# Substitutions at the interface between an antibody Fv and a Salmonella DUF2913 protein

The target is a DUF2913 family protein from Salmonella enterica. Its site combines a lysine-bearing helix, the loop that follows it, and aromatic residues on nearby strands.

Target sequence: MKGHNSGLRTKLEYIYSCCQKDISKQAAYFRFTRVMEVLKNEGWKGYLLTSAKWKALRRESFGARENFIFMNEADVKVSFNSNGRLIRALELRVSGDIKMAESVFENYYLPVRTEFQDGGRYYFYLFPEQESVSGQG

Starting Fv sequence: VH: EVQLQQSGAELVRPGALVKLSCKASGFPVIDKLIHWVKQRPEQGLEWIGWIDPYDGETIYDPRFRGKASITADTSSNTAYLQLSSLTSEDAAVYYCATDRWTSSGLVYYWGQGTTLTVSA VL: DIQMTQSPSSLFASLGGKVTITCKASQDISKNLAWFQHKPGKGPRLLIHYASDLAPGIPSRFSGSGSGRDYSFSISNLEPEDIATYYCLQDEDLDTFGGGTKLEIK

Computed backbone of the complex, before any changes:
């Protein structure tokens, strides 16, 4: 377990980033939670599953037209650091209005790579940013 | 259409072994975790464990380790609960259960229950 | 490993009233908590999952809330059909029922 002695400073920095007016400068975790709120307001059902239920979900048929988005709790906990930055790829399991969901992610500067599975299911992959800012100076 | 049909009531002697069954219909058992629950009238509900029939992984509440053994047979679409070294404390109604994500949300399906009586 | 402390163990209430039941986990369960209604001779009935999400067909007079270790469940506008025993169930690490709350209506 790391970062415990710097927790207050890191928390304050996260809160400050969330107050940025430019969405693209807000912490990735905050933008991700906003995506989930928007989807919920649009009738989507989003769930944070335990690893056992996540494993079993791969076999669940929940209909291609129903707006579901599932996350593995353990993966979310390790994919964002204490500053709210995405540091590992995050897989989401999605059905329903995929184009709407993709658009909401894009609007919050979290573009996803979408892969079709079977049974009306799609996987979204959210990747850490890989750019260097050294070119900017 | 999803149903869990449990085996009939059992009367057994102390020290014996019993194997209860839970046959799934309306879905392949390999697709779902199958849970077992013990119900005694004055003791409430106790979760025994579950099995993932896809790979045979089982998880048990510590109070049932050494007492319960959960298995599944995907070819017969049936899960089983085996109870060993029976005592009066094992007399109960036993349920199997599974959950399913439907278009309307999460739903649980329960078997009708199997009554186990342990007579001296 | 995770212990669930459900309170109270029994309740008496009036028709049309409101009751609240609590469950406290021995450690953070990240809203992996469900509420079940159990009547004699029947399997339990899922009312709420993920701390606050109503199961299909469950009336909105049932509600749940909580996070971390502390969770609550309420029934408003009590009806005779609500006479039952209520259980919380955590499924964060293994599965553990609370001790149950027997609801009686005067």
């Amino acid at each position: 377990m790391k970062g415990h002695n710097s927790g207050l400073r890191t928390k304050l920095e996260y809160i400050y980033s969330c107050c940025q007016k430019d969405i693209s400068k807000q912490a990735a975790y905050f933008r991700f939670t906003r995506v989930m709120e928007v989807l919920k307001n649009e009738g989507w059902k989003g769930y944070l599953l335990t690893s056992a239920k996540w494993k079993a979900l791969r076999r669940e048929s929940f209909g291609a037209r129903e707006n579901f988005i599932f996350m593995n709790e353990a993966d979310v906990k390790v994919s964002f650091n204490s500053n709210g930055r995405l540091i590992r790829a995050l897989e989401l399991r999605v059905s329903g209005d995929i184009k709407m969901a993709e658009s909401v992610f894009e609007n919050y500067y979290l573009p996803v790579r979408t892969e079709f599975q079977d049974g009306g299911r799609y996987y979204f992959y959210l990747f850490p940013e890989q750019e260097s800012v050294s070119g900017q100076g | 259409e999803v149903q869990l049909q449990q085996s009939g009531a059992e009367l057994v002697r102390p020290g014996a072994l019993v194997k209860l069954s839970c046959k799934a219909s309306g879905f392949p058992v390999i697709d779902k975790l199958i849970h077992w629950v013990k119900q005694r009238p004055e003791q409430g509900l106790e979760w025994i464990g579950w099995i993932d029939p896809y790979d045979g992984e089982t998880i048990y509440d510590p109070r049932f380790r050494g007492k319960a053994s959960i298995t599944a047979d995907t070819s017969s679409n049936t899960a089983y609960l085996q109870l060993s070294s029976l005592t009066s404390e094992d007399a109960a109604v036993y349920y199997c259960a599974t959950d399913r994500w439907t278009s309307s949300g999460l739903v649980y399906y329960w078997g009708q229950g199997t009554t186990l009586t342990v007579s001296a | 490993d995770i212990q669930m402390t459900q309170s109270p163990s029994s309740l008496f209430a009036s028709l049309g009233g409101k009751v609240t039941i609590t469950c406290k986990a021995s450690q953070d369960i990240s809203k992996n908590l469900a509420w079940f209604q159990h009547k004699p001779g029947k399997g339990p009935r899922l009312l709420i999952h993920y701390a606050s999400d109503l199961a299909p067909g469950i009336p909105s007079r049932f509600s749940g809330s909580g996070s971390g270790r502390d969770y609550s469940f309420s029934i408003s506008n009590l009806e005779p059909e609500d006479i039952a025993t209520y259980y919380c169930l955590q499924d964060e690490d293994l599965d553990t029922f609370g001790g149950g709350t027997k609801l009686e209506i005067k």

Binder residues are prefixed HC (heavy chain) or LC (light chain) and numbered sequentially along each chain; unprefixed residues belong to the target. None of these binders has been made or assayed, and all structures and binding effects are computed. Each variant is built from and compared with the working design, the best one up to that point.

## CDR-H1 and CDR-H3 at the helix and loop

The first variant is HC Lys32Tyr + HC Leu33Phe + HC Ser103Asp. Initially, HC Lys32 forms a salt bridge with Glu60, HC Leu33 rests on Ala56, and HC Ser103 grazes Lys45, Glu66 and Phe68. The variant is predicted to associate with the target more readily than the starting Fv and becomes the working design.

HC Tyr32 lies against Glu60, HC Phe33 covers Ala52 and Ala56, and HC Asp103 meets Gly63. HC Asp99 also gains a salt bridge to Lys53. Broader coverage of the helix may help, although the three contributions cannot be separated here.

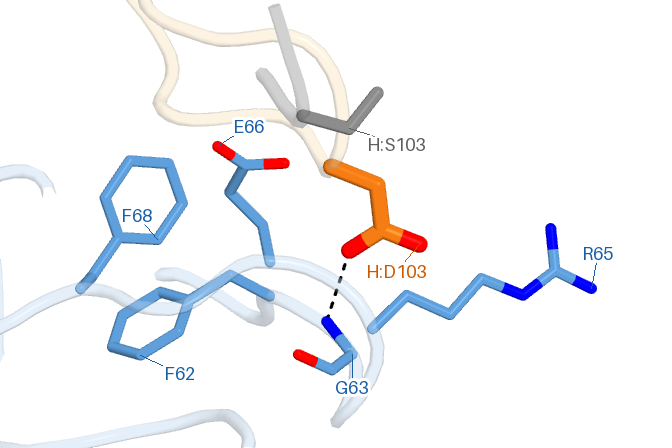
HC Ser103Asp is shown near Phe62, Gly63, Arg65, Glu66 and Phe68, with the old side chain gray, the new one orange and target residues blue. Only one of the repeated predictions is pictured each time, with dashes for its possible hydrogen bonds; the text follows the consensus of the predictions, so the two can differ.

## CDR-L2 at Tyr47

LC Asp53Asn replaces a carboxylate that lies against Tyr47 and hydrogen-bonds to it. The substitution is predicted to impair binding severely and is discarded.

The complex can no longer be modelled reliably. An amide is generally a weaker hydrogen-bond acceptor than a carboxylate, but the known contacts do not explain so large an effect.

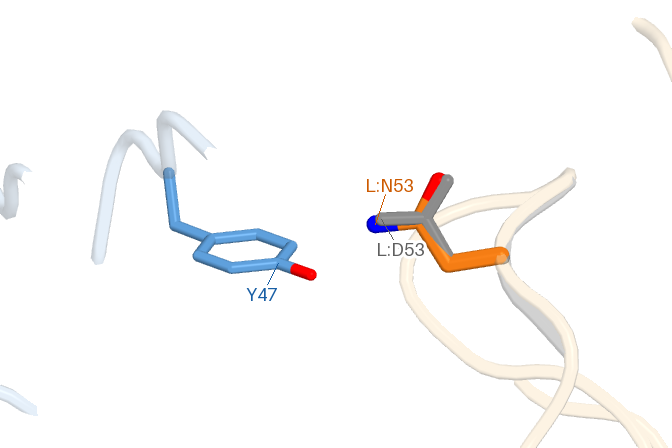
LC Asp53Asn is overlaid on the earlier design's pose beside Tyr47.

## HC aspartates along the helix and loop

HC Asp31Tyr + HC Asp55Glu alters a CDR-H1 residue that skims Arg59 and a CDR-H2 residue paired with Lys55. Computed binding comes out weaker than for the working design, and neither substitution is kept.

HC Tyr31 contacts Glu60, and HC Glu55 preserves the salt bridge to Lys55. HC Tyr32 and HC Trp101 gain hydrogen bonds to the loop backbone, while HC Asp99 loses its bridge to Lys53. The Fv may shift toward the loop at some cost to its overall fit, but the cause is unresolved.

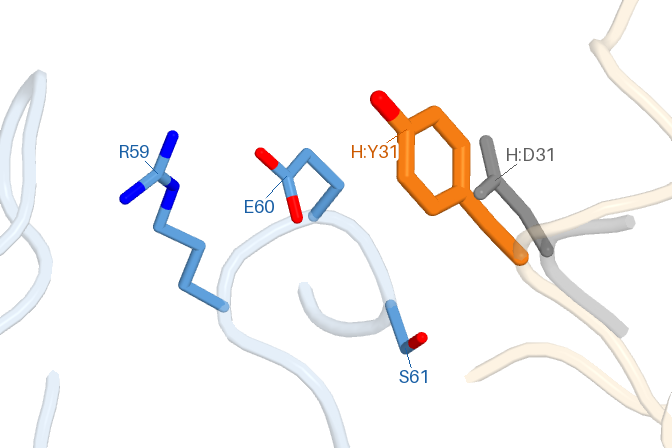
HC Asp31Tyr is shown with Arg59, Glu60 and Ser61.

HC Asp99Tyr replaces the CDR-H3 aspartate that pairs with Lys53. In the prediction, it makes the Fv bind better, and it enters the working design.

The tyrosine only brushes Lys53 and Ala56. Elsewhere, HC Tyr32 settles against Ser61 and HC Trp101 forms a main-chain hydrogen bond with Gly63, although HC Asp31 approaches the like-charged Glu60. The benefit may therefore be indirect, arising from how the neighboring binder residues sit on the loop.

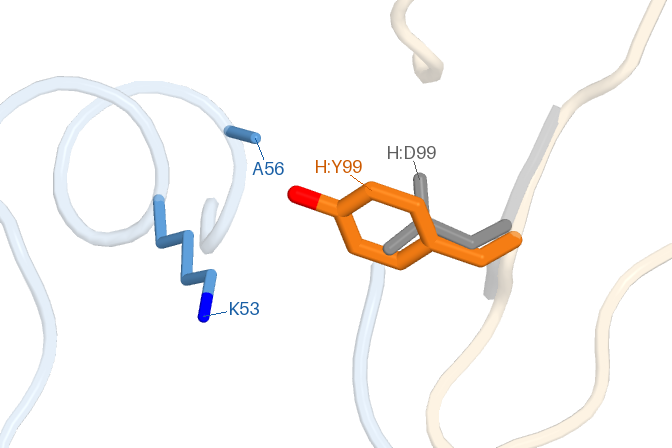
HC Asp99Tyr is shown with Lys53 and Ala56.

## Aromatic contacts across the site

HC Tyr54His + HC Trp101Lys + LC Tyr50Asp changes three aromatic residues. HC Tyr54 lies on Arg58, LC Tyr50 lies on Tyr47, and HC Trp101 sits among Tyr47, Phe62, Phe68 and Phe70. The variant is expected to associate far less readily than the working design and is dropped.

No dependable binding geometry emerges. Exchanging an indole for a flexible, charged side chain within an aromatic cluster is a plausible cause, though the other substitutions may contribute.

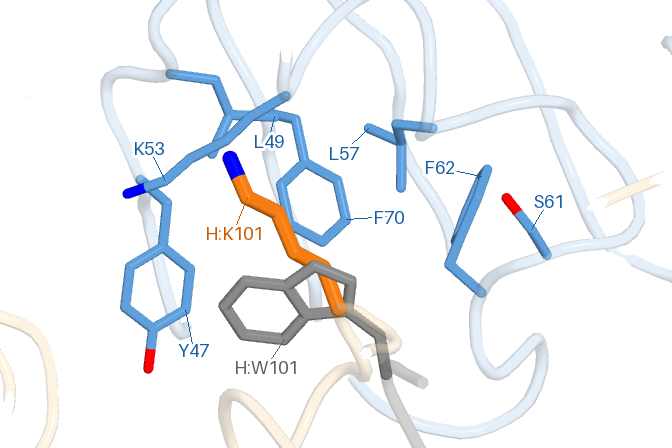
HC Trp101Lys is overlaid on the earlier design's pose with Tyr47, Leu49, Lys53, Leu57, Ser61, Phe62 and Phe70.

HC Phe33Ile removes the ring that now spans Lys55 and Ala56. According to the model, it probably impairs binding, so phenylalanine stays.

Isoleucine retains Ala56 but not Lys55, and LC Asn32 loses a hydrogen bond to Lys53. New packing of HC Trp50 on Ala52 and HC Tyr99 on Lys53 apparently does not compensate. The shorter, branched side chain likely covers the helix less well.

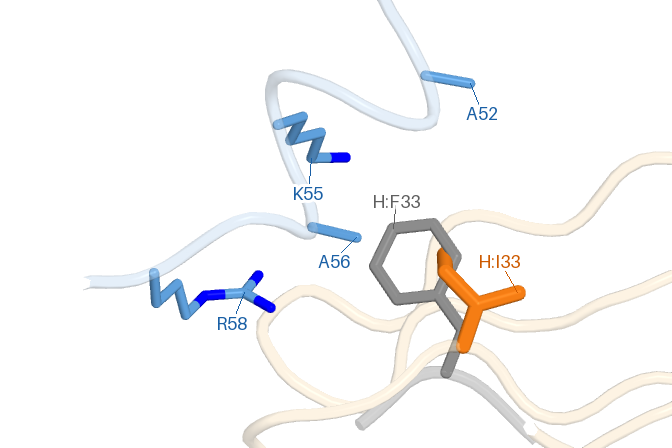
HC Phe33Ile is shown with Ala52, Lys55, Ala56 and Arg58.

## CDR-L1 and CDR-L2

LC Ser30Gly + LC Tyr50Glu replaces a serine hydrogen-bonded to Glu73 and a tyrosine resting on Tyr47. With this pair, predicted binding comes out stronger than for the working design, and both are carried forward.

LC Gly30 has no persistent target contact, and HC Ile30 loses a backbone hydrogen bond to Arg58. LC Glu50, however, stays against Tyr47 and adds a salt bridge to Lys53. That charge pairing is a likely source of the gain, but neither substitution is examined alone.

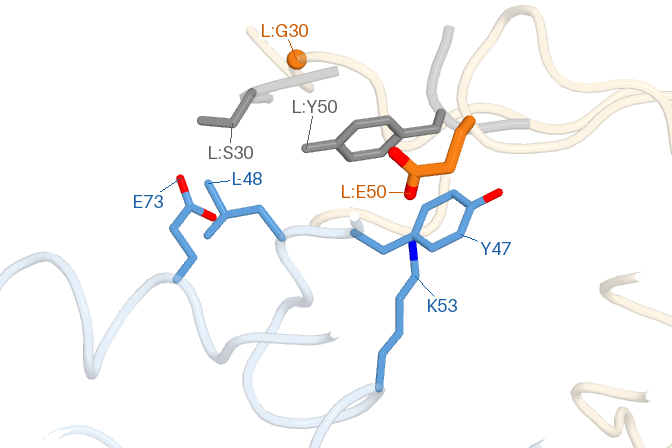
LC Ser30Gly + LC Tyr50Glu is shown with Tyr47, Leu48, Lys53 and Glu73.

## The HC loops and the target's basic residues

HC Ser104Arg introduces a positive charge at a CDR-H3 position with no lasting target contact. The Fv is predicted to bind essentially no differently, and the working design stands.

Arginine likewise finds no partner. HC Asp103 loses its packing on Arg65 and its hydrogen bonds to the backbone of Ala64 and Arg65, suggesting that these particular contacts are dispensable.

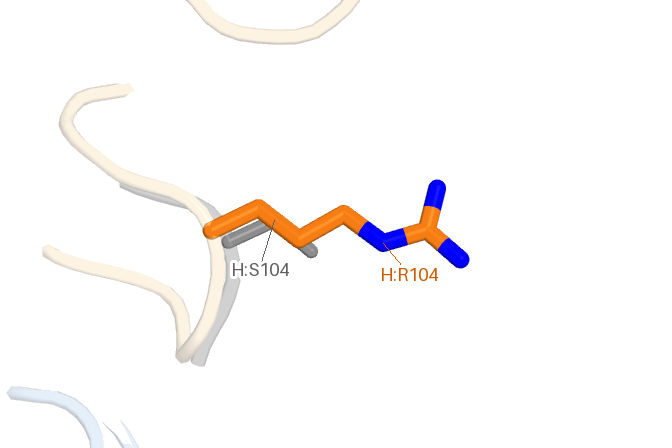
HC Ser104Arg is shown with no target residue near enough to draw.

HC Phe33Leu restores the starting residue in place of the ring over Lys55 and Ala56. This variant is modelled as associating less readily than the working design and is set aside.

Like isoleucine, leucine reaches only Ala56. Lys53 loses its bonds to LC Asn32 and LC Glu50, while HC Ile30, HC Trp50 and HC Glu57 gain contacts. The two aliphatic replacements together suggest that the ring both covers the helix and helps position it against the LC.

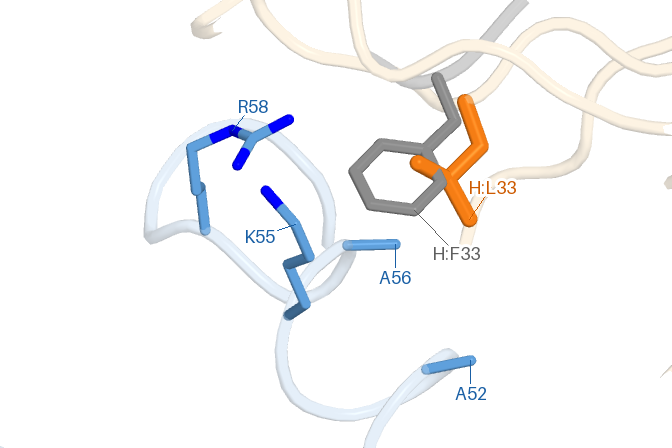
HC Phe33Leu is shown with Ala52, Lys55, Ala56 and Arg58.

HC Asp52Tyr + HC Thr102Tyr + LC Glu50Asn involves both chains. HC Asp52 forms salt bridges with Lys55 and Arg58, HC Thr102 lightly contacts Gly63 and Phe68, and LC Glu50 engages Tyr47 and Lys53. The combination is predicted to impair binding greatly and is rejected.

The Fv cannot be placed on the target with any certainty. Removing two carboxylates that face basic residues may be responsible, as may the bulk of the new tyrosines.

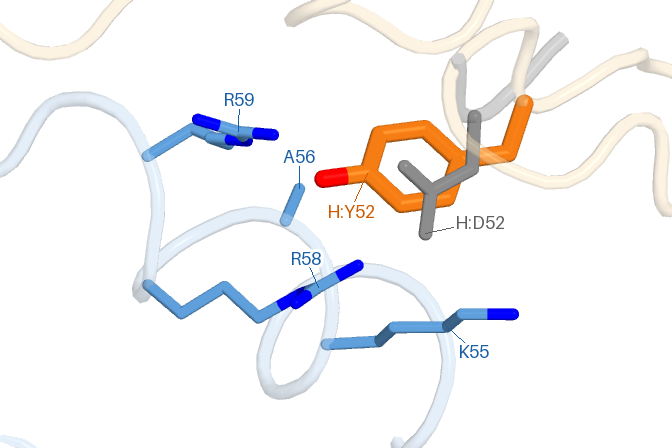
HC Asp52Tyr is shown with Lys55, Ala56, Arg58 and Arg59.

## The rim of the interface

LC Ser52Asp adds a negative charge at a CDR-L2 position that does not consistently reach the target. Computed binding comes out about equal to that of the working design, which is retained.

The aspartate also stays clear of the target. Neighboring LC Asp53 gains a salt bridge to Lys45, with no evident benefit.

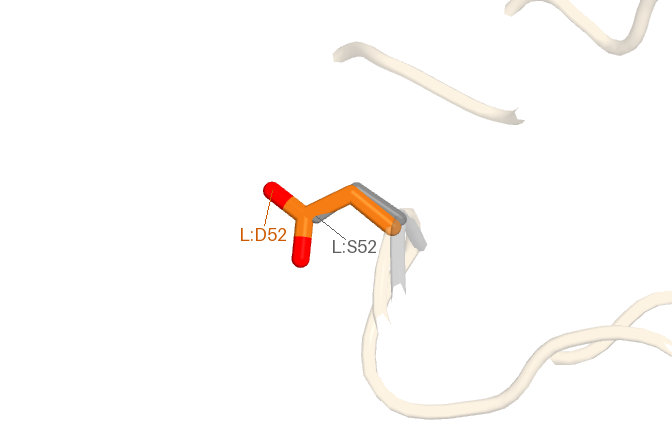
LC Ser52Asp is shown with no target residue within drawing range.

HC Trp50Phe shrinks a CDR-H2 ring that only skims Ala52. It is expected to make the Fv bind about as well as before and is not adopted.

Phenylalanine makes no stable target contact, while HC Asp103 gains contacts with Gly63 and Glu66. The indole's marginal contact probably contributes little.

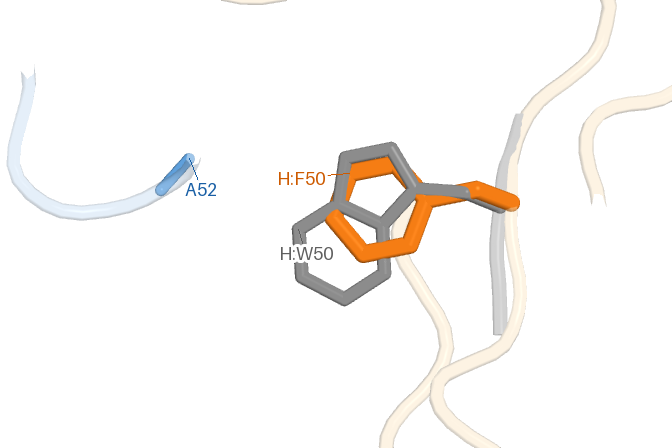
HC Trp50Phe is shown with Ala52.

HC Ile30Ser + HC Tyr99Trp + HC Thr102Arg changes three lightly engaged residues. HC Ile30 borders Arg58 and Arg59, HC Tyr99 borders Lys53 and Ala56, and HC Thr102 borders Gly63 and Phe68. The variant is predicted to associate less readily than the working design and is not kept.

HC Ser30 disengages, HC Trp99 presses on Ala56, and HC Arg102 grazes Phe68, while HC Trp101 loses contact with Leu57. Bulkier neighbors may unsettle HC Trp101, or the added positive charge may suit this basic site poorly; no single substitution can be blamed.

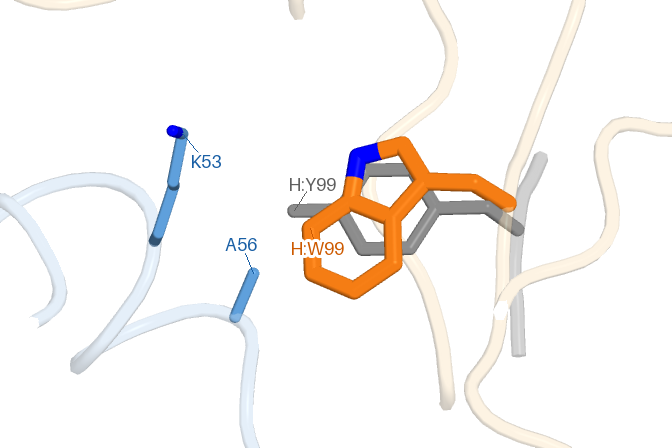
HC Tyr99Trp is shown with Lys53 and Ala56.

HC Tyr54Glu replaces the CDR-H2 ring lying along Arg58 and Arg59. By prediction, it probably makes no appreciable difference to binding, and tyrosine is retained.

Glutamate lies against Arg58 and forms a salt bridge with it, but gives up Arg59. HC Arg100 also comes near the like-charged Arg121. These gains and losses may roughly cancel.

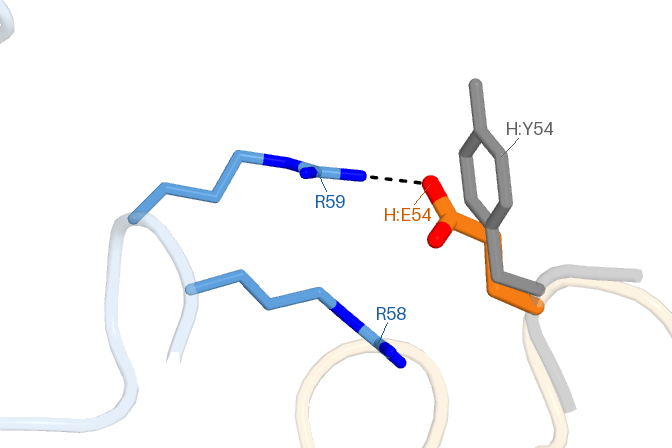
HC Tyr54Glu is shown with Arg58 and Arg59.

## The interface as a whole

The best design carries HC Lys32Tyr + HC Leu33Phe + HC Asp99Tyr + HC Ser103Asp + LC Ser30Gly + LC Tyr50Glu. It is predicted to bind far better than the starting Fv, and its interface is modelled with confidence.

Final Fv sequence: VH: EVQLQQSGAELVRPGALVKLSCKASGFPVIDYFIHWVKQRPEQGLEWIGWIDPYDGETIYDPRFRGKASITADTSSNTAYLQLSSLTSEDAAVYYCATYRWTDSGLVYYWGQGTTLTVSA VL: DIQMTQSPSSLFASLGGKVTITCKASQDIGKNLAWFQHKPGKGPRLLIHEASDLAPGIPSRFSGSGSGRDYSFSISNLEPEDIATYYCLQDEDLDTFGGGTKLEIK

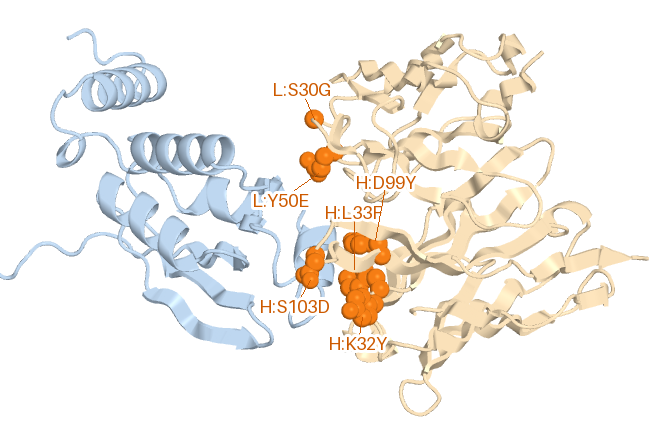
The final complex is shown with the target pale blue, the binder pale orange and side chains that differ from the start as orange spheres.

The predictions favor aromatic packing flanked by acidic side chains. HC Trp101 sits among Tyr47, Leu57, Phe62, Phe68 and Phe70, with its backbone bonded to Ser61 and Gly63, although its contribution is never isolated. Single substitutions support phenylalanine at HC 33, tyrosine over aspartate at HC 99, and aspartate over asparagine at LC 53 beside Tyr47.

Carboxylates meet the basic residues: HC Asp52, HC Asp55 and HC Glu57 surround Lys55, HC Asp52 also reaches Arg58, LC Glu50 and LC Asp91 pair with Lys53, and HC Asp103 faces Arg65. Extra salt bridges do not guarantee a gain, and the single substitutions at HC 50, HC 54, HC 104 and LC 52 leave predicted binding about unchanged. The predictions disfavor leucine or isoleucine at HC 33, an amide at LC 53, and combinations that put lysine in the aromatic cluster or remove the acids at HC 52 and LC 50.